Student: The target is large ribosomal subunit protein uL24 from an unclassified Candidatus Dependentiae: MKMKKNDLVVVVSGDDKGKTGPIIDVSSKKGKVKVQNVGVAVRHARARRQGETSGIRKQERWIDASNVKKIEQ

The starting binder is an antibody Fv: VH: QVQLQQSGPELVRPGVSVKISCKGSGYTLTNQNMHWVKQSHAKSLEWIGVFRPNYDTTNYNQKFKGRATMTVDKSSSTAYMELARLTSEDSAIYYCARYDYETEDPPQKAYWGQGTSVTVSS VL: DIVLTQSPASLAVSLGQRATISCRASESVLLAVVNLLNWFQQKPGQPPKLLISAASKLASGVPARFIGSGSGTDFSLNIHPVEEDDTAMYFCQQFQQSPRTFGGGTKLEIK

Folding the sequences together gives this model.
Amino acid sequence: MKMKKNDLVVVVSGDDKGKTGPIIDVSSKKGKVKVQNVGVAVRHARARRQGETSGIRKQERWIDASNVKKIEQ
Amino acid sequence: QVQLQQSGPELVRPGVSVKISCKGSGYTLTNQNMHWVKQSHAKSLEWIGVFRPNYDTTNYNQKFKGRATMTVDKSSSTAYMELARLTSEDSAIYYCARYDYETEDPPQKAYWGQGTSVTVSS
Amino acid sequence: DIVLTQSPASLAVSLGQRATISCRASESVLLAVVNLLNWFQQKPGQPPKLLISAASKLASGVPARFIGSGSGTDFSLNIHPVEEDDTAMYFCQQFQQSPRTFGGGTKLEIK
Repeated sequence: MKMKKNDLVVVVSGDDKGKTGPIIDVSSKKGKVKVQNVGVAVRHARARRQGETSGIRKQERWIDASNVKKIEQ
Repeated sequence: QVQLQQSGPELVRPGVSVKISCKGSGYTLTNQNMHWVKQSHAKSLEWIGVFRPNYDTTNYNQKFKGRATMTVDKSSSTAYMELARLTSEDSAIYYCARYDYETEDPPQKAYWGQGTSVTVSS
Repeated sequence: DIVLTQSPASLAVSLGQRATISCRASESVLLAVVNLLNWFQQKPGQPPKLLISAASKLASGVPARFIGSGSGTDFSLNIHPVEEDDTAMYFCQQFQQSPRTFGGGTKLEIK
């Protein structure tokens, strides 16, 4: 795999097709990447005590490197 | 906030080199690409090239290849562009620029230095 | 290199009216489904400022009265309503192909 952190890419397939952004993490072993603000998963932090509010977290998910294309710089 | 501060104006003779600095501030250290752009007059913008920290390489516009050299000093967050064998056609304002790439959240941003005027006179 | 041709070279528009600036590319700037074309505004004595990315996406801090449109080779920037502060040079830029190239610029003046 020839992709590195900060490479600018466009998503070419899937629900995020057409989005662009820099790669923020690479898993060469799994052939996957994370792209900034692409494939954002919503996570729910559970309230543990009465009076605490539940939180919502957004985190980029891993996507196959074959689903992105490098924008030539 | 991110700011790019460039070195001051240069008045030089033909045949010499000039080295322009571009110091970044207001951000965590990242391996972000740094672009350089030449503006000869109000309607003439030319991309000179990009230094890519992740590859420790540059991609030059062929027009400037062999004369332009781009480097980065990460310890001082300063990028440099040196232009050799200057002629009067190199008289221009030179900008450094860093682009935050498009995202749906947050919107894309671009950061430009204030520009460095280079005047080449006989 | 991809040549970007802007028109008109200059225009004067009454306050509150619409300004339309065209940018035509010699080759498509589409990569997959994204048009890799930016619009910049440059006021006298200042560096360029990003207005629009990917042909139509509004950059941070830019008012919604700036509207980019187009695809492939034909693009436009519309400003409506124009304001006094809009007096500037406007440039399109493509980054689909290296080297990145700019259009020749359009000067906008408010009457």

Where do they meet?

Tutor: The Fv covers a hydrophobic patch formed by target Leu8, Val10 and Ile71, and reaches polar edges around target Asp7, Asn37 and Gln73. All structures and binding effects here come from computed predictions, not laboratory measurements. Binder residues are marked VH or VL, and numbering runs sequentially along each chain.

Student: VH Glu102 grazes target Thr20 and Gly21. Would p.Glu102Gln strengthen the grip?

Tutor: No, predicted binding stays roughly where it was. The glutamine brushes target Pro22, Gln36 and Asn37, and the negative charge seems dispensable.

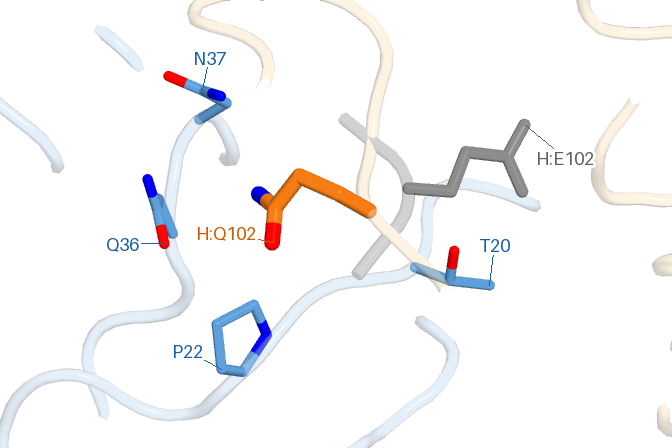
VH p.Glu102Gln, with the old side chain gray, the new one orange, and target Thr20, Pro22, Gln36 and Asn37 blue. Throughout, dashed lines are the polar contacts of just the one model drawn; the text counts only contacts that most of the models share.

Student: VH Asn33, in CDR-H1, lightly touches target Gln73. Does the binder attach better after p.Asn33Ser?

Tutor: No, it is predicted to attach about as before, so the starting design remains the current lead. Serine keeps that light touch, while VL Leu31 gains contact with target Lys69.

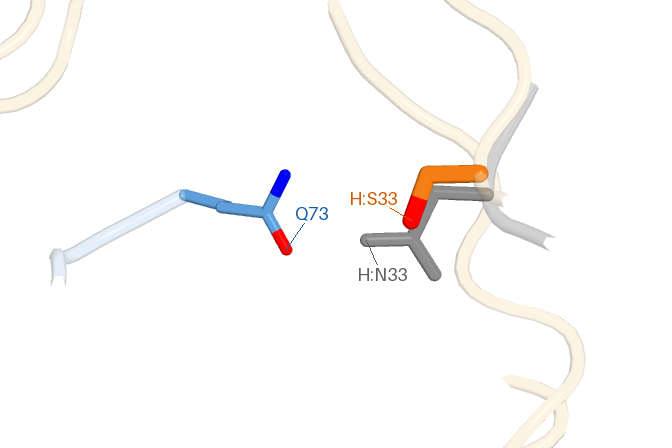
VH p.Asn33Ser beside target Gln73.

Student: VH Thr103 rests against target Asn37, and VL Ser98 skims target Glu72 and Gln73. Where does a variant with VH p.Thr103Pro and VL p.Ser98Pro land relative to the current lead?

Tutor: Above it in the predictions, and both swaps carry forward. VL Pro98 nestles against target Glu72 and Gln73, VH Pro103 only grazes target Gln36 and Asn37, and VH Asn54 gains a hydrogen bond to target Asp7. The prolines may steady both CDR3 loops, but neither can take the credit alone.

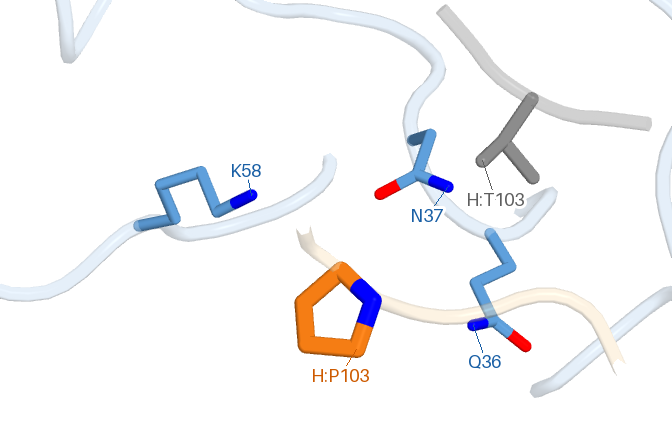
VH p.Thr103Pro near target Gln36, Asn37 and Lys58, with the old binder overlaid on the new pose.

Student: VL Pro98 now lies against target Glu72 and Gln73. Does p.Pro98Asn weaken or strengthen binding?

Tutor: It greatly weakens predicted binding. Asparagine merely brushes target Glu72. VH Tyr55 gains a hydrogen bond to the target Lys2 backbone, but those from VH Asn54 to target Asp7 and from the VH Tyr101 backbone to target Gln36 disappear. The ring probably supplies both fit and stiffness.

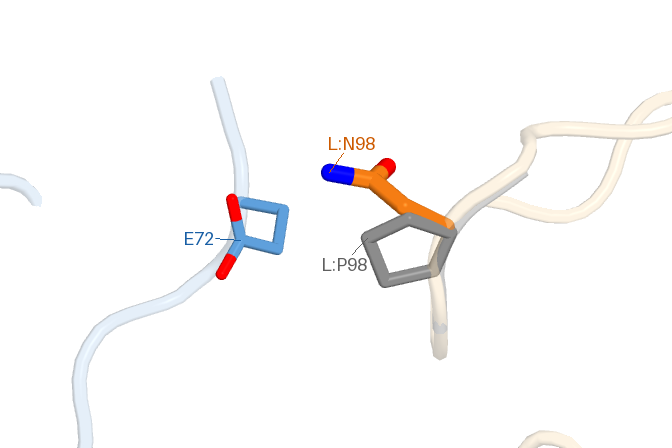
VL p.Pro98Asn near target Glu72, with the old binder overlaid on the new pose.

Student: The VH Glu102 backbone now hydrogen-bonds to target Asn37. Would p.Glu102Lys strengthen the grip?

Tutor: No, the modelled grip is much weaker, although that bond survives. Since glutamine is tolerated, the trouble may be a positive charge facing this lysine-rich target.

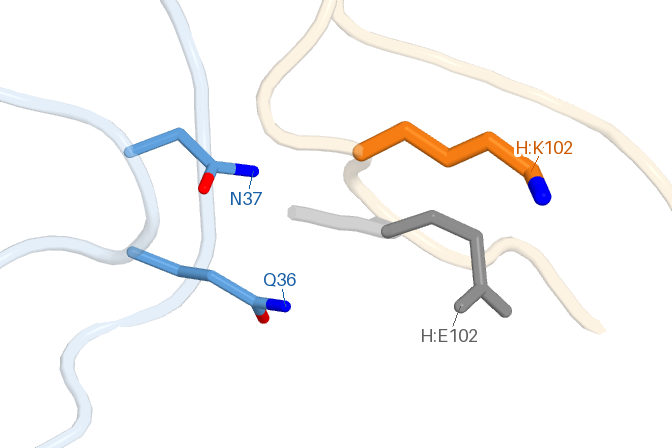
VH p.Glu102Lys with target Gln36 and Asn37.

Student: VH Tyr55, in CDR-H2, leans on target Lys4 and Asp7 and hydrogen-bonds to target Asp7 and Lys70. Does the binder attach better after p.Tyr55Phe?

Tutor: No, it is predicted to attach far less well. Phenylalanine holds no lasting contact, and VH Asn54 loses its bonds to target Lys4 and Asp7. New packing, of VH Asn54 on target Asn6 and VL Phe95 on target Leu8, does not compensate. The hydroxyl apparently anchors this loop.

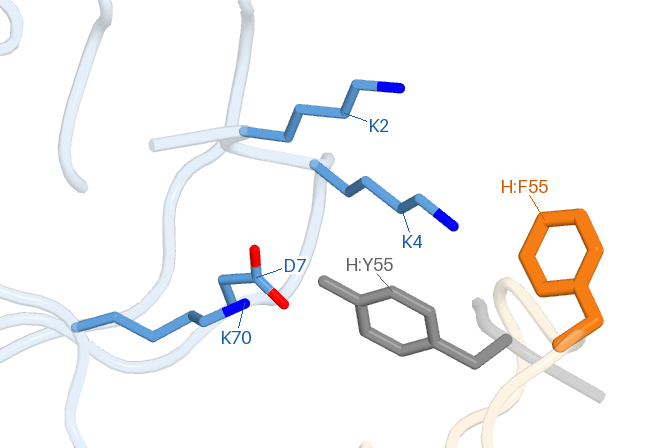
VH p.Tyr55Phe with target Lys2, Lys4, Asp7 and Lys70.

Student: VH Thr57, in the same loop, has no stable target contact. Where does p.Thr57Ser land?

Tutor: Above the current lead in predicted binding, so it is kept. Serine makes no stable contact either, leaving the gain unexplained.

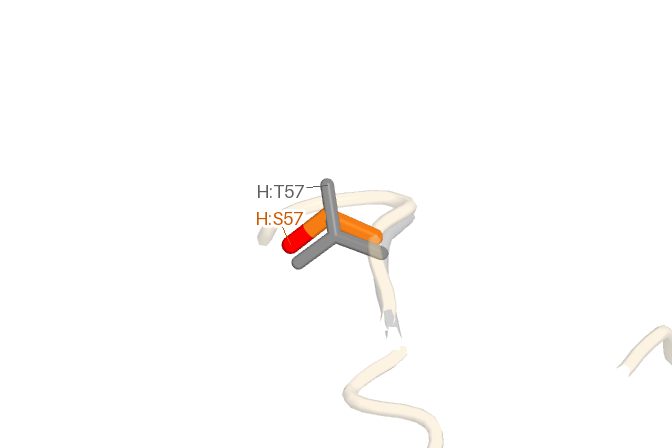
VH p.Thr57Ser, with no target residue close enough to draw.

Student: VH Pro106, in CDR-H3, also sits clear of the target. Does p.Pro106Leu weaken or strengthen binding?

Tutor: It sharply weakens computed binding. Leucine stays clear too, yet VH Asn54 loses its bond to target Asp7. Perhaps proline holds a loop shape that positions the wider interface.

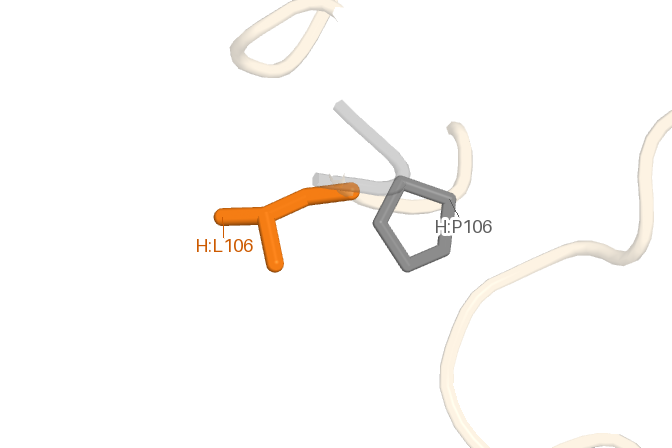
VH p.Pro106Leu, with no target residue in drawing range.

Student: VH Tyr99, early in CDR-H3, has no persistent target contact. Would p.Tyr99Phe strengthen the grip?

Tutor: Yes, predicted binding strengthens, and this becomes the current lead. Phenylalanine stays off the target, but VH Pro103 now presses on target Gln36 and makes a backbone hydrogen bond to target Asn37, replacing the one from VH Glu102. VL Val34 loses contact with target Thr20. Removing the hydroxyl may let CDR-H3 settle differently.

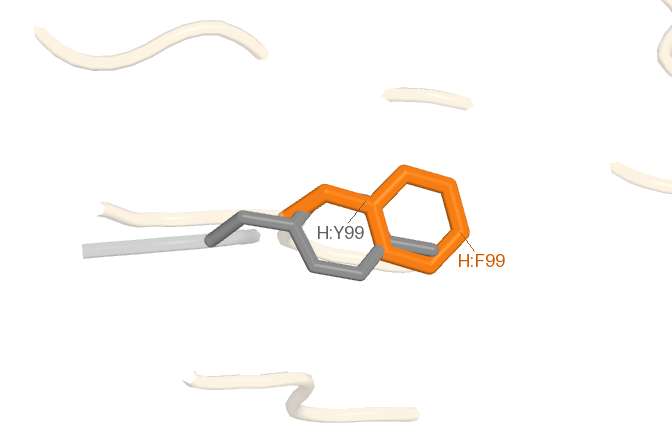
VH p.Tyr99Phe, with no target residue near enough to show.

Student: VL Arg100, in CDR-L3, hydrogen-bonds to target Gln73. Does the binder attach better after p.Arg100Tyr?

Tutor: No, modelled attachment is far poorer. Tyrosine packs against and hydrogen-bonds to target Glu72, which also forms a salt bridge with VH Arg52, and VH Asn33 bonds to target Glu72 and Gln73. However, target Gln73 loses its packing with VH Val50 and its bond to VH Asn59, and VH Asn31 loses its bond to target Asn6. The original arrangement seems worth more than the new contacts.

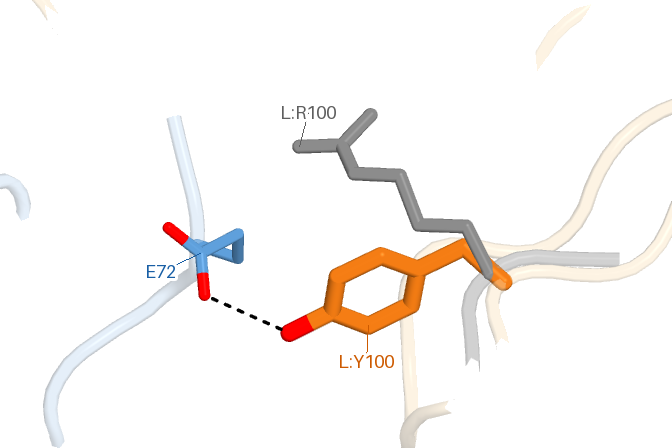
VL p.Arg100Tyr near target Glu72, with the old binder overlaid on the new pose.

Student: VH Tyr55 engages target Lys4, Asp7 and Lys70, while VL Leu31 covers target Val10, Lys69 and Ile71. Where does VH p.Tyr55Asn with VL p.Leu31Ile land?

Tutor: Far below the current lead in the predictions. VH Asn55 finds no lasting contact, and VL Ile31 keeps target Val10 and Lys69 but loses Ile71. VH Asn31, Val50 and Asn54 also lose contacts. Losing tyrosine is a plausible cause, given the phenylalanine result, but the two swaps cannot be separated.

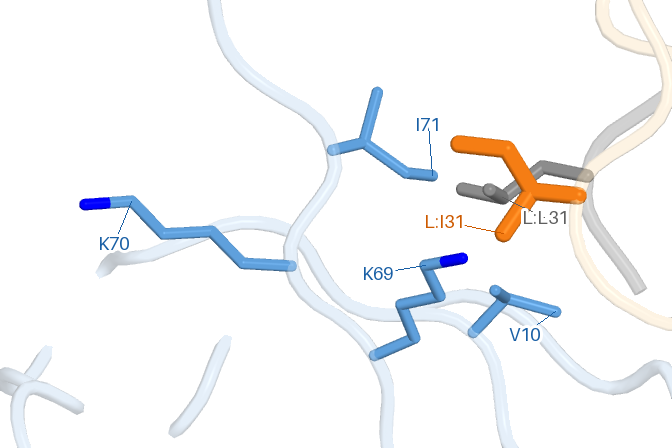
VL p.Leu31Ile with target Val10, Lys69, Lys70 and Ile71.

Student: VH Glu104 just reaches target Asn37. Does p.Glu104Asp weaken or strengthen binding?

Tutor: Neither; predicted binding is steady, and the swap is not kept. The shorter aspartate loses that touch, which probably contributes little.

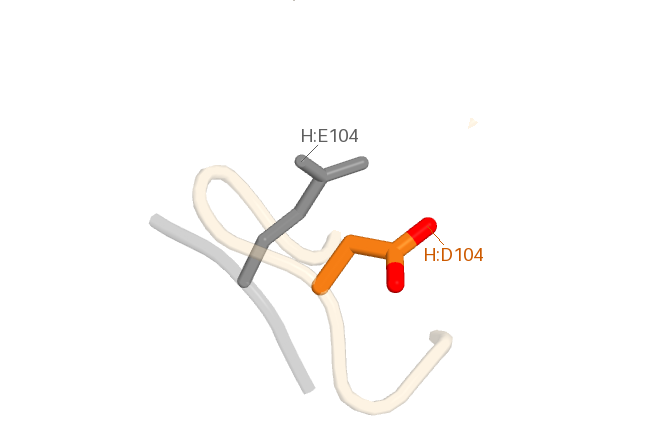
VH p.Glu104Asp, with no target residue close enough to draw.

Student: VH Asn54 hydrogen-bonds to target Lys4, Lys5 and Asp7 and rests on target Asn6. Would p.Asn54Ser strengthen the grip?

Tutor: No, computed binding stays about level, and the current lead stands. Serine keeps the bonds to target Lys4 and Lys5 and trades the Asp7 bond for one to Asn6. Either small polar residue appears to serve.

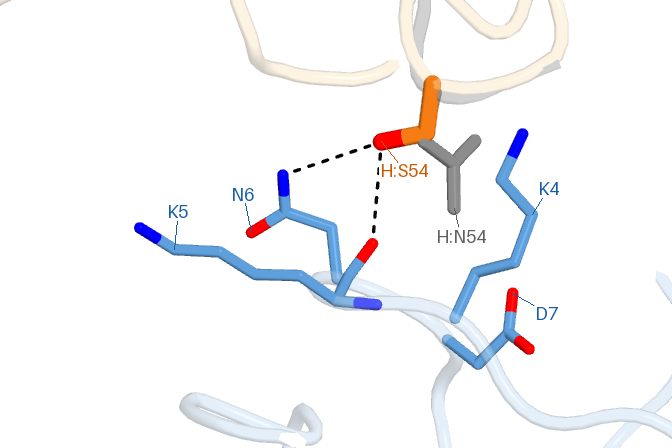
VH p.Asn54Ser with target Lys4, Lys5, Asn6 and Asp7.

Student: VL Val34, in CDR-L1, sits against target Val10 and Gly18. Does the binder attach better after p.Val34Gln?

Tutor: No, it is expected to attach much less well. Glutamine lies against target Thr20 instead, and VH Asn31 loses its bond to target Asn6. A longer, polar side chain probably suits this hydrophobic spot poorly.

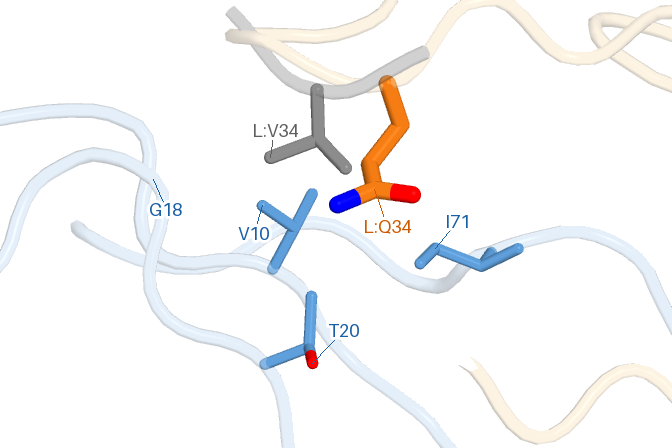
VL p.Val34Gln with target Val10, Gly18, Thr20 and Ile71.

Student: VL Pro98 still contacts target Glu72 and Gln73. Where does p.Pro98Asn land when made in the current lead?

Tutor: Far below it, again by prediction. Asparagine hydrogen-bonds to target Glu72, and VH Tyr101 to the target Thr20 backbone, but VH Asn59 releases target Gln73 and VH Asn31 loses its bond to target Asn6. Added hydrogen bonds apparently cannot replace proline's fit.

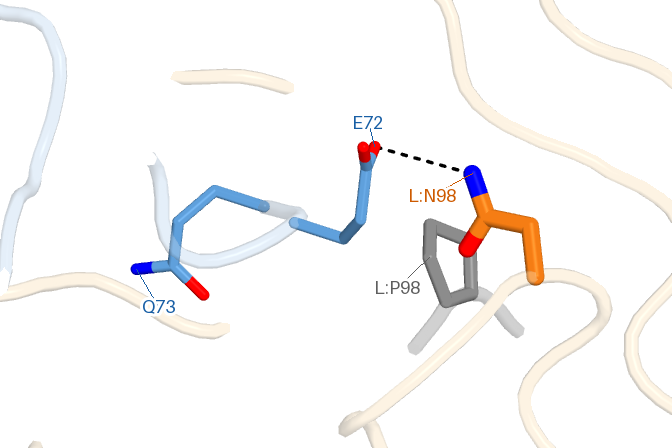
VL p.Pro98Asn with target Glu72 and Gln73.

Student: The VH Glu102 backbone now bonds to target Gln36. Does p.Glu102Lys weaken or strengthen binding in this setting?

Tutor: It weakens predicted binding. Lysine bonds to the target Thr20 backbone and meets target Pro22, while packing is lost between VH Tyr101 and target Thr20, and between VH Pro103 and target Gln36. Unfavorable charge could account for both lysine results.

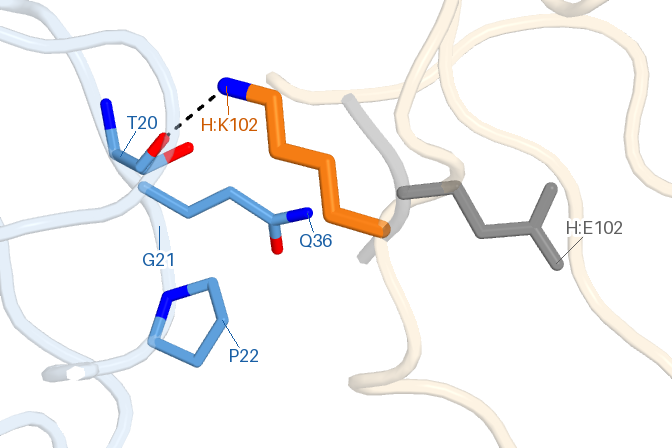
VH p.Glu102Lys with target Thr20, Gly21, Pro22 and Gln36.

Student: VH Met34, in CDR-H1, makes no lasting target contact. Would p.Met34Ile strengthen the grip?

Tutor: No, the modelled grip is about the same, so methionine stays. Isoleucine is also out of contact, and either hydrophobic residue seems acceptable.

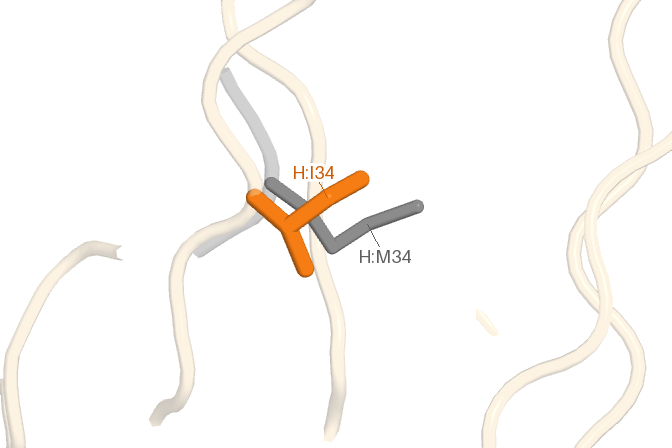
VH p.Met34Ile, with no target residue in drawing range.

Student: VH Asp105, in CDR-H3, has no stable partner on the target. Does the binder attach better after p.Asp105Thr?

Tutor: No, it is predicted to attach less well. Threonine finds no partner either. VL Phe95 gains contact with target Leu8, but VH Pro103 loses its hold on target Gln36 and Asn37, suggesting that aspartate supports the loop's shape.

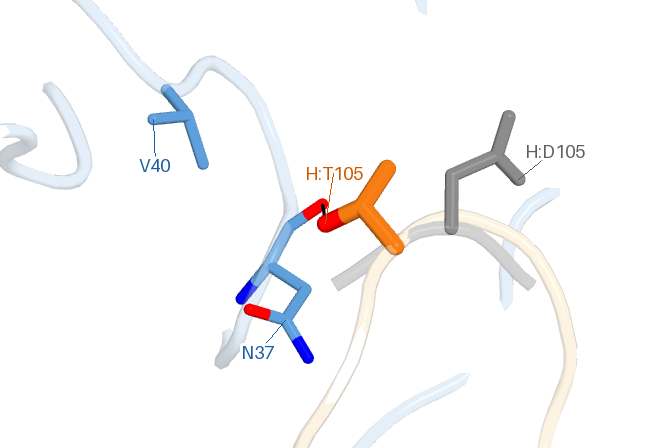
VH p.Asp105Thr with target Asn37 and Val40, and the old binder overlaid on the new pose.

Student: Which design comes out best overall?

Tutor: The one carrying VH p.Thr57Ser, p.Tyr99Phe and p.Thr103Pro with VL p.Ser98Pro. Its predicted binding is far better than the starting design's, and its interface is modelled with confidence.

Its sequence is: VH: QVQLQQSGPELVRPGVSVKISCKGSGYTLTNQNMHWVKQSHAKSLEWIGVFRPNYDSTNYNQKFKGRATMTVDKSSSTAYMELARLTSEDSAIYYCARFDYEPEDPPQKAYWGQGTSVTVSS VL: DIVLTQSPASLAVSLGQRATISCRASESVLLAVVNLLNWFQQKPGQPPKLLISAASKLASGVPARFIGSGSGTDFSLNIHPVEEDDTAMYFCQQFQQPPRTFGGGTKLEIK

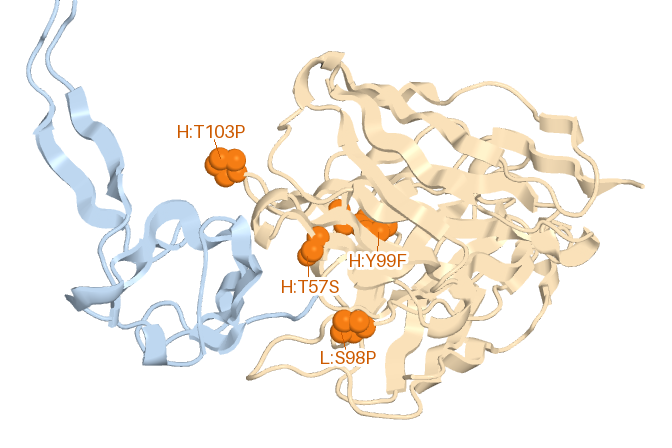
The final complex, with the target pale blue, the binder pale orange, and side chains that differ from the start as orange spheres.

Student: What does this target want from a binder?

Tutor: The predictions favor hydrophobic cover for target Val10 and Ile71, supplied by VL Leu31, Val34, Leu36 and Phe95, with VH Tyr101 over target Leu8. Around target Lys4 to Asp7, they favor tyrosine with its hydroxyl at VH 55 and a small polar residue at VH 54. At the target's C-terminus, they favor VL Pro98 and Arg100, with VH Val50 and Asn59 also holding target Gln73. VH Pro103 meets target Gln36 and Asn37, and away from direct contact the preferred residues are VH Ser57, Phe99, Asp105 and Pro106.

They argue against lysine at VH 102, glutamine at VL 34, and giving up VH Tyr55, VL Pro98 or VL Arg100, even when the replacement brings new hydrogen bonds.